The surface this antibody Fv covers lies on a DGC domain-containing protein from Sporomusa. It takes in a short strand bordered by acidic residues, a helix running into a loop, and one face of a longer helix near the end of the chain.

Target sequence: MDKKIPVIIPCCGIDSVYGLMTQEIALKVKEEVNKQAKMLGLACLVNGETETVQTIANTPCIVINGCSKECATNIVDIMGGDIDIEYIIDRLVAGVDTASLGTIVRLSESGERQVCEIASKIIADLKLAEKGGEK

Starting design: VH: QVQLQESGPGLVKPSETLSLTCSVSGADIDLYFWIWIRQPAGKGLEWIGRFWSFGGPIYNPSLRSRVTMSVDTSKNQFSLKLTSVTAADTAVYYCARDLVYEYRKPEDHYWGQGTLVTVSS VL: DIQMTQSPATLSASVGDRVSITCRASQSVGNFLAWYQQKPGKAPKLLIYKASNLASGVPSRFSGSGSGSEFTLTISSLQPDDFAIYYCQQEESLTYTFGQGTKVEIK

This is the structural model for those sequences.
Amino acid sequence: MDKKIPVIIPCCGIDSVYGLMTQEIALKVKEEVNKQAKMLGLACLVNGETETVQTIANTPCIVINGCSKECATNIVDIMGGDIDIEYIIDRLVAGVDTASLGTIVRLSESGERQVCEIASKIIADLKLAEKGGEK
Amino acid sequence: QVQLQESGPGLVKPSETLSLTCSVSGADIDLYFWIWIRQPAGKGLEWIGRFWSFGGPIYNPSLRSRVTMSVDTSKNQFSLKLTSVTAADTAVYYCARDLVYEYRKPEDHYWGQGTLVTVSS
Amino acid sequence: DIQMTQSPATLSASVGDRVSITCRASQSVGNFLAWYQQKPGKAPKLLIYKASNLASGVPSRFSGSGSGSEFTLTISSLQPDDFAIYYCQQEESLTYTFGQGTKVEIK
């Protein structure tokens, strides 16, 4: 993989706790991987803002979907982005009771723990890709 | 390189417990999802279960009452136990890394070589 | 459980032939379907993920199509190396199920 700094694109959906988790995970990943990494919201992308569209076309995109509808992935694809990796949060935590994770407003202690563990997984994946897939 | 290897007894008596271990090298076991799959001779593949150290396991409903999966982080190993075995449980057992949740350019899709477990008196 | 049914059970074809294998799900699985190739004495190898995406290192003669409840694996020009058993697997329900397999024989 090349040395480009990734752009992180959470879905941030509001219909379940998973959307809030995508935002929290993206923030943790950005802070730990590279402080120069960008987070992009879907609204500016859907609006077709020139710099945003150029960013996703020229930068590895790390997409974090809340659910299997993959709305963020589909939008990035439609707008011509180069998706490096995509994640689907509700599948990552499928063995965990949804109510135990919190609400669309506030994560529970269990939800925050899952956010930390998923962020650690993504950070490790990104560091491995930065070194050309070596493990 | 990531490598997976199954180990355990090749022969198990009926009504006893089948126990297998998958040893993982080249990857931190706590960062990924792991699965067990089995294949009776000359037949198709049957998924047994999936787990991740920090999530709840998901088991095949037809086996759920007899299956337990676990991890030993200090040895970088995960394990399968299947209780009350019969001849129908004779199969090649595979361990594998599950990549369903990170779609794109999977660099490798890692499976063990498989180990035959025979259930016989 | 989602039942996966493959056809045909056995397929005989010559090198260079275009062959297709179908997989039918008992209920919709969206695009969450994978295809595997398994050669004698070896573990399965992933060919296609999410119905139509080619896995890394897989020759471009393999392709997948379909969505919902009906899917097709196509080999555009059969090669001697393609003698194997092929399985579809749904991953929508997260209690994964496989088709019964299709054996491809090269004549």

Residues are numbered sequentially along each chain, not by an antibody convention. All structures and outcomes here come from computational prediction, not from measurement.

At the start, heavy-chain CDR-H1 and CDR-H2 lie against the target's long helix, from Gln114 to Asp125, and reach across to target Leu92, Ala94 and Gly95. CDR-H3 extends toward the strand around target Glu86, while the light chain gathers around target Arg91 and Glu70. Each trial is compared with the parent sequence, the best design up to that point.

## Trial 1: Heavy-chain positions 55 and 102

Swapping heavy-chain Gly55 to Gln and Glu102 to Tyr is expected to enhance affinity. Gly55 only grazes target Val96 and Gln114. Glutamine reaches in among target Val93, Gly95, Val96 and Gln114, hydrogen bonding to Gln114 and to the backbone of Leu92 and Gly95. An amide suits such a site because it can both donate and accept hydrogen bonds.

Glu102 forms a salt bridge with target Lys121 but sits near the like charge of Asp125. Tyr102 instead lies against target Glu86 and pairs with it backbone to backbone. Heavy-chain Tyr101 also shifts from target Arg91 to Tyr87 and Lys121. Either swap could account for the gain, and both enter the parent sequence.

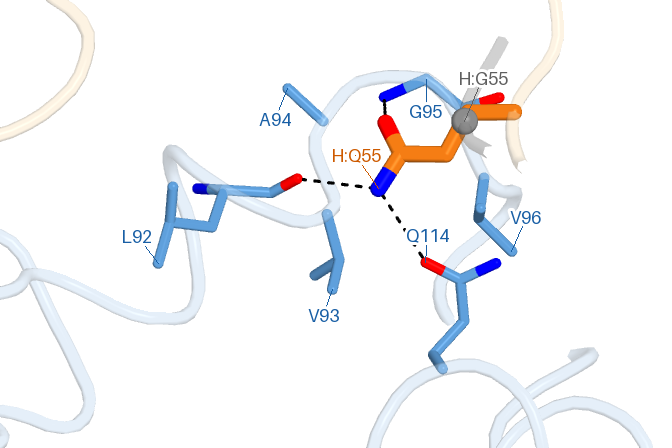
Heavy-chain Gly55 to Gln, with the old residue in gray, the new one in orange, and target residues Leu92 to Val96 and Gln114 in blue. Here and below, any dashes link polar atoms that lie close in one sampled model; a bond that most other predictions lack is treated as absent in the text.

## Trial 2: Heavy-chain position 54 and light-chain position 50

With heavy-chain Phe54 to Leu and light-chain Lys50 to His, the design ranks far worse. In the parent sequence, Phe54 rests against target Glu117 and its backbone hydrogen bonds to Gln114, while Lys50 forms salt bridges with target Glu70 and Glu86. The variant has no reliable modelled arrangement. Leucine lacks the flat ring, and histidine is shorter than lysine and mostly uncharged, so either change could be responsible.

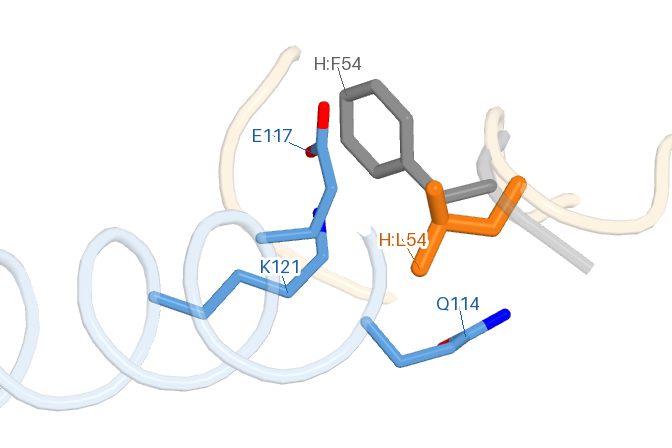
Heavy-chain Phe54 to Leu, near target Gln114, Glu117 and Lys121.

## Trial 3: Heavy-chain position 33

Heavy-chain Phe33 to Pro sharply reduces predicted binding. Phenylalanine makes a hydrophobic contact with target Leu92, and with proline the complex cannot be placed with confidence. Proline has less reach and restricts the backbone, so it may both give up that contact and distort CDR-H1.

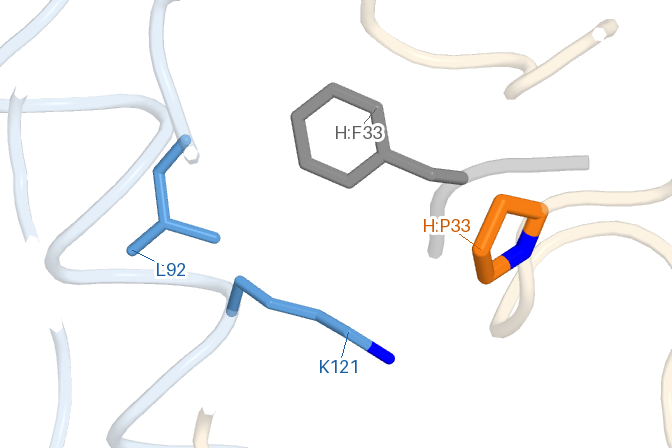
Heavy-chain Phe33 to Pro, beside target Leu92 and Lys121.

## Trial 4: Heavy-chain positions 31 and 32

Changing heavy-chain Leu31 to Phe and Tyr32 to Trp is expected to reduce affinity greatly. Leu31 touches target Ala124 and makes a backbone hydrogen bond to Lys121. Tyr32, hydrogen bonded to target Asp125 in the starting design, only skims the helix in the parent sequence. Larger rings might crowd this edge, but the variant's pose is too uncertain to show it.

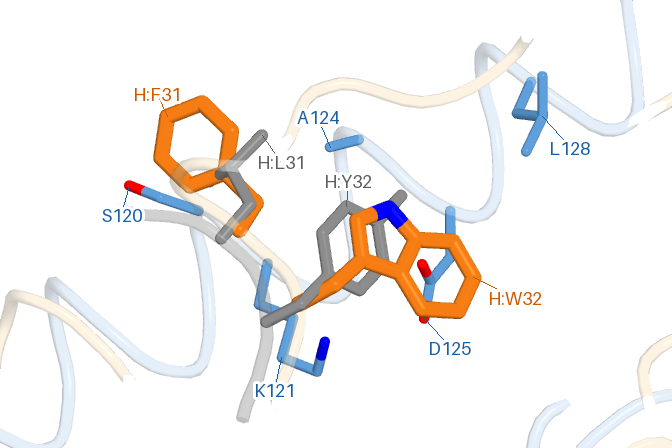
Heavy-chain Leu31 to Phe and Tyr32 to Trp, alongside target Ser120, Lys121, Ala124, Asp125 and Leu128.

## Trial 5: Heavy-chain positions 32 and 52

The pairing of heavy-chain Tyr32 to Lys and Trp52 to Tyr ranks far below the parent sequence. Trp52 covers target Glu117 and Ile118, a surface that tyrosine's smaller ring may fill less well. A lysine at position 32 could meet target Asp125 but could also be repelled by Lys121. No dependable pose emerges to test either idea.

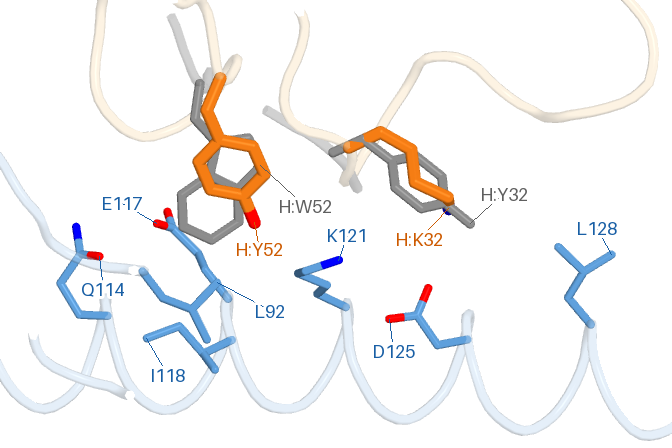
Heavy-chain Trp52 to Tyr and Tyr32 to Lys, with target residues including Glu117, Ile118, Lys121 and Asp125.

## Trial 6: Heavy-chain positions 32 and 50

Predicted binding falls steeply with heavy-chain Tyr32 to Asp and Arg50 to Ser. Arg50 hydrogen bonds to the backbone of target Arg91, probably beyond a serine's reach, and aspartate would bring a like charge toward target Asp125. The new contacts cannot be modelled reliably, and the effects of the swaps cannot be separated.

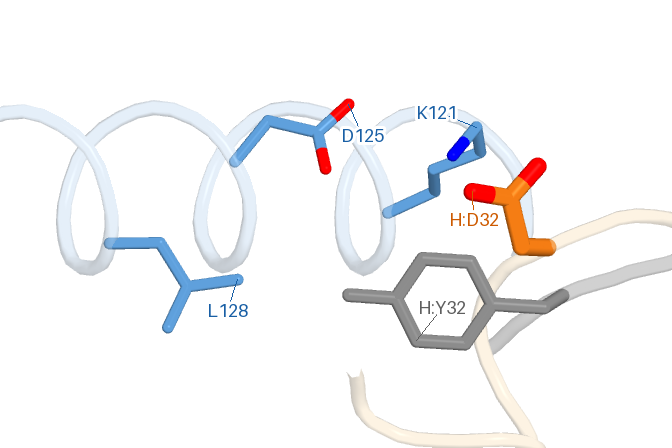
Heavy-chain Tyr32 to Asp, near target Lys121, Asp125 and Leu128.

## Trial 7: Heavy-chain positions 102 and 104

Heavy-chain Tyr102 to Asn, together with Arg104 to Ile, ranks worse. Asn102 keeps only a faint contact with target Glu86, without tyrosine's packing or backbone pairing. Arg104 forms salt bridges with target Asp77 and Glu86 and leans on Ile83, whereas isoleucine only meets Ile85. That hydrophobic contact apparently does not make up for the combined losses.

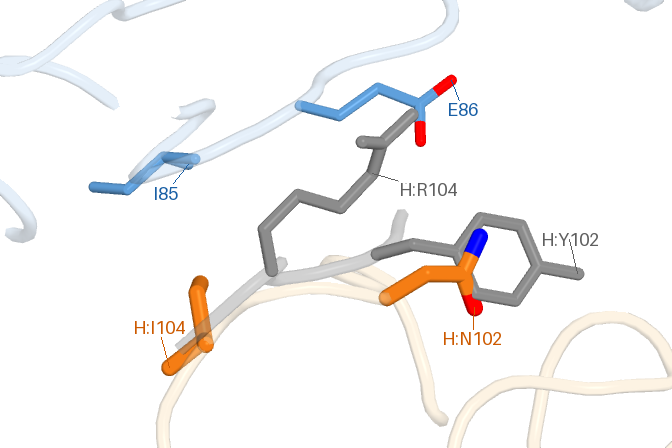
Heavy-chain Arg104 to Ile and Tyr102 to Asn near target Ile85 and Glu86, with the old binder laid onto the new pose.

## Trial 8: Light-chain position 94

Light-chain Leu94 to Asp leaves predicted binding essentially unchanged. Leucine's contact with target Ala94 fades with aspartate, while new contacts appear elsewhere, including a salt bridge from heavy-chain Lys105 to target Asp82. The leucine contact may be worth little, or its loss may be offset. The parent sequence keeps Leu94.

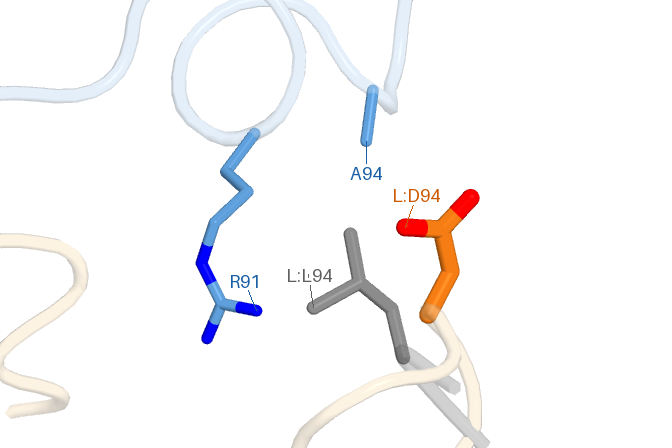
Light-chain Leu94 to Asp, beside target Arg91 and Ala94.

## Trial 9: Heavy-chain positions 55 and 104

Returning heavy-chain Gln55 to Gly while swapping Arg104 to Ser is expected to reduce affinity substantially. Glutamine's hydrogen bonds and packing disappear, as does a backbone hydrogen bond between heavy-chain Gly56 and target Gly95. Ser104 finds no lasting partner in place of arginine's salt bridges. The design thus gives up contacts in separate parts of the site, and both losses may matter.

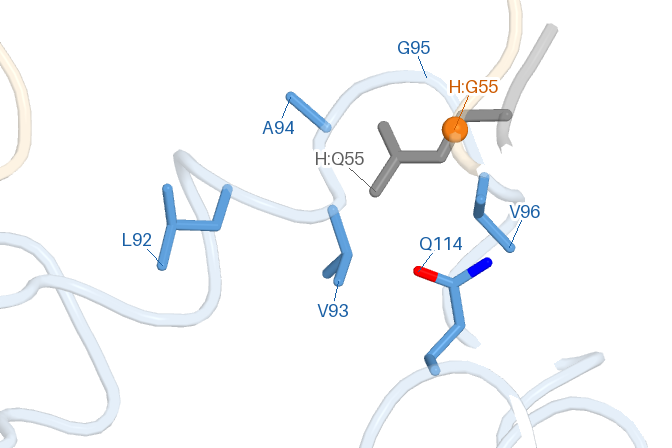
Heavy-chain Gln55 to Gly, with target Leu92 to Val96 and Gln114.

## Trial 10: Light-chain position 50

After light-chain Lys50 to Arg, the design ranks about the same. Arginine keeps the salt bridges to target Glu70 and Glu86, although heavy-chain Tyr101 loses its hydrogen bond to target Lys121. Either long, positive side chain seems to suit these glutamates, and the lysine stays.

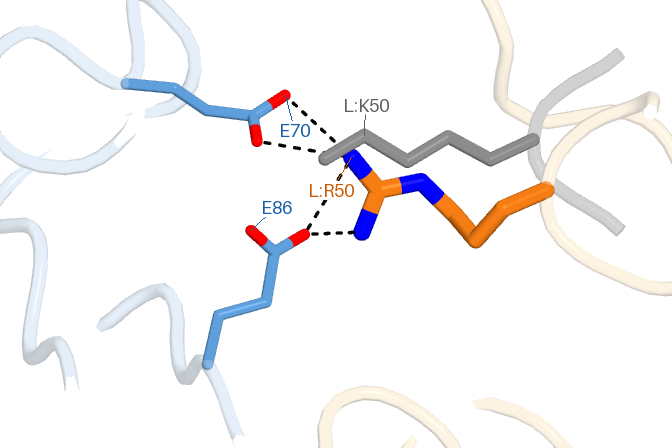
Light-chain Lys50 to Arg, with target Glu70 and Glu86.

## Trial 11: Light-chain position 53

Predicted binding is improved by light-chain Asn53 to Arg. Asparagine has no consistent contact with the target, but the longer, charged arginine forms a salt bridge with target Glu86. Light-chain Lys50 lets go of Glu86 and keeps Glu70. The gain plausibly comes from giving each glutamate its own light-chain partner, and Arg53 joins the parent sequence.

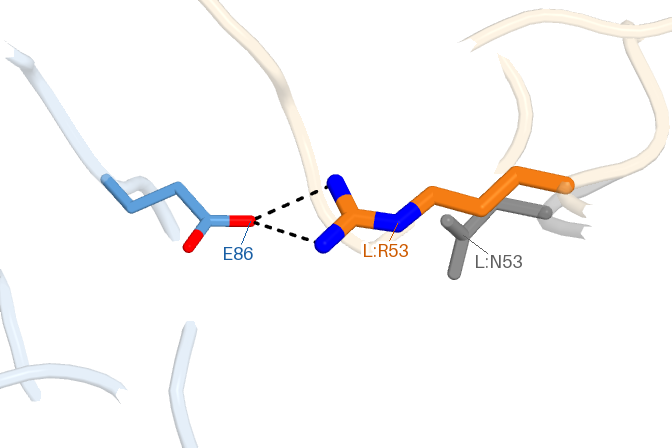
Light-chain Asn53 to Arg, with target Glu86.

## Trial 12: Heavy-chain position 104

On its own, heavy-chain Arg104 to Ser ranks worse. In the current parent sequence, arginine bridges to target Asp77 and Glu86, lies against Ile83, and pairs backbone to backbone with Asp84. Serine merely brushes Asp84 and Ile85. Light-chain Lys50 regains target Glu86, but this apparently does not compensate. Position 104 seems to need reach and positive charge, which the isoleucine of trial 7 also lacks.

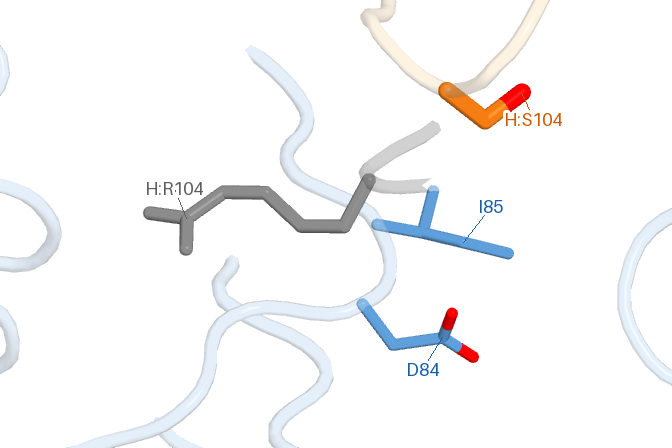
Heavy-chain Arg104 to Ser near target Asp84 and Ile85, with the old binder laid onto the new pose.

## Trial 13: Heavy-chain position 104 and light-chain position 94

Combining heavy-chain Arg104 to Ser with light-chain Leu94 to Phe greatly reduces predicted binding. Serine again forfeits the salt bridges, and the backbone pairing with target Glu86 slips from heavy-chain Tyr102 to Tyr103. Phe94 touches target Arg91 as well as Ala94, yet the drop exceeds that of Ser104 alone. The ring therefore seems costly in this background, though its own contacts do not explain why.

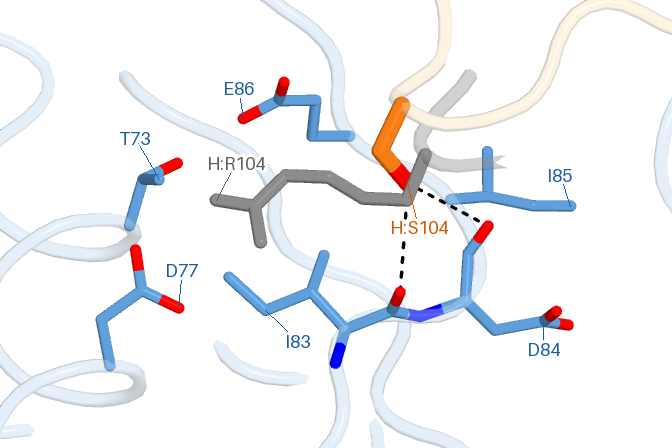
Heavy-chain Arg104 to Ser, among target Thr73, Asp77 and Ile83 to Glu86.

## Trial 14: Heavy-chain position 33 and light-chain position 53

A design carrying heavy-chain Phe33 to His and light-chain Arg53 to Asn ranks far worse. Histidine still contacts target Leu92 and adds a hydrogen bond to its backbone, while Asn53 loses the salt bridge to target Glu86. Light-chain Glu92 also loses its backbone hydrogen bond to target Arg91. The drop is larger than the gain from Arg53 in trial 11, suggesting that a polar ring suits Leu92 less well than phenylalanine does.

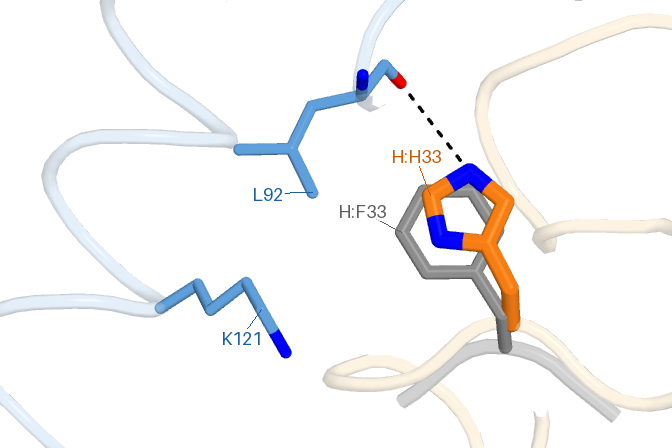
Heavy-chain Phe33 to His, beside target Leu92 and Lys121.

## Trial 15: Heavy-chain positions 32 and 56

Heavy-chain Tyr32 to His with Gly56 to Asn is expected to reduce affinity. Histidine, like tyrosine, only skims target Lys121 and Asp125, and Asn56 loses glycine's light touch on target Gly95. Neighbouring heavy-chain Gln55 no longer packs against target Gln114, although small contacts form elsewhere. Replacing a flexible glycine may disturb CDR-H2, but the contacts offer no firm explanation.

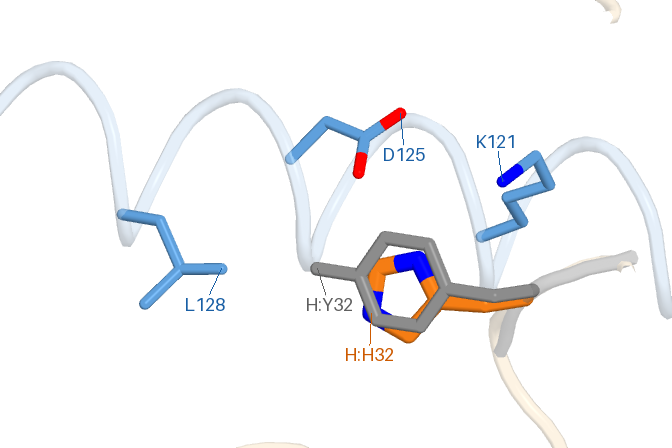
Heavy-chain Tyr32 to His, near target Lys121, Asp125 and Leu128.

## Trial 16: Heavy-chain position 101 and light-chain position 92

With heavy-chain Tyr101 to Trp and light-chain Glu92 to Val, predicted binding is much reduced. Tyr101 packs against target Tyr87 and Lys121 and hydrogen bonds to Lys121 and Asp125. Tryptophan keeps Tyr87 and reaches Leu92, but has no hydroxyl and loses those bonds. Val92 lacks the backbone hydrogen bond that Glu92 makes to target Arg91. Heavy-chain Leu31, Trp52 and Phe54 also lose contacts with the long helix, suggesting a wider shift that either swap could cause.

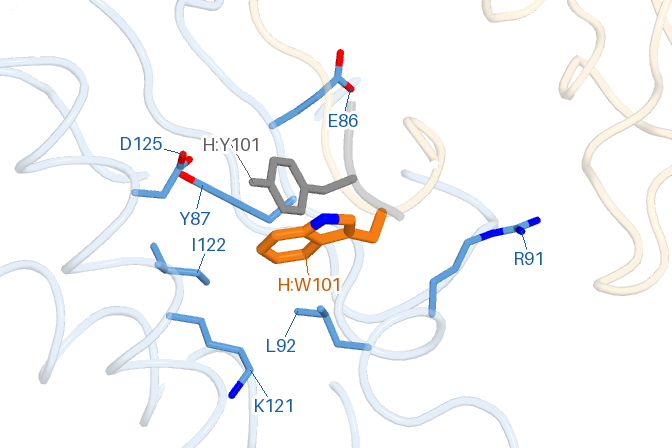
Heavy-chain Tyr101 to Trp, with target residues including Tyr87, Leu92, Lys121 and Asp125.

## What the target wants

The best design comes from trial 11 and carries heavy-chain Gly55 to Gln, heavy-chain Glu102 to Tyr and light-chain Asn53 to Arg. It ranks far better than the starting design, and its interface is modelled with confidence.

Final design: VH: QVQLQESGPGLVKPSETLSLTCSVSGADIDLYFWIWIRQPAGKGLEWIGRFWSFQGPIYNPSLRSRVTMSVDTSKNQFSLKLTSVTAADTAVYYCARDLVYYYRKPEDHYWGQGTLVTVSS VL: DIQMTQSPATLSASVGDRVSITCRASQSVGNFLAWYQQKPGKAPKLLIYKASRLASGVPSRFSGSGSGSEFTLTISSLQPDDFAIYYCQQEESLTYTFGQGTKVEIK

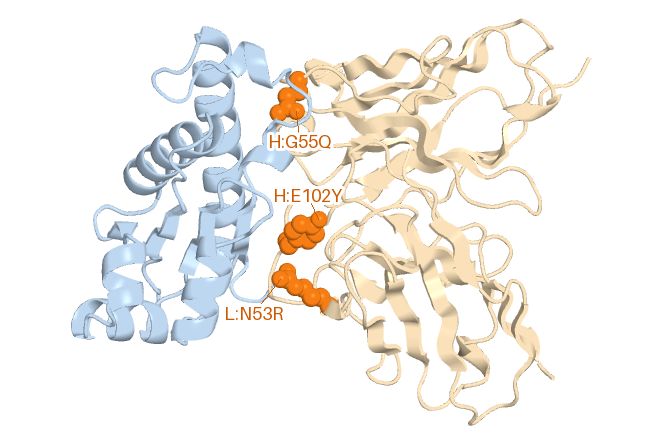
The final complex, with the target in pale blue, the binder in pale orange, and side chains that differ from the start as orange spheres.

The predictions favor long, positive side chains facing the target's acidic patch. Heavy-chain Arg104 serves target Asp77 and Glu86, light-chain Arg53 serves Glu86, and lysine or arginine at light-chain position 50 serves Glu70. Single swaps support these choices, as they do keeping heavy-chain Phe33 against target Leu92.

Paired swaps give less direct support to the rest. The predictions favor heavy-chain Gln55 between the target's Gly95 loop and Gln114, Tyr102 along the strand at Glu86, and Tyr101 hydrogen bonding to Lys121 and Asp125. They also favor retaining heavy-chain Trp52 and Phe54 against the long helix and preserving the light chain's backbone hydrogen bonds to target Arg91.

Swaps to avoid include short or uncharged residues at heavy-chain position 104 and proline, or probably histidine, at position 33. Heavy-chain Tyr32 is best left alone, though it is never tested singly. Light-chain position 94 tolerates aspartate, but added bulk there brings no predicted benefit in the one combination tried.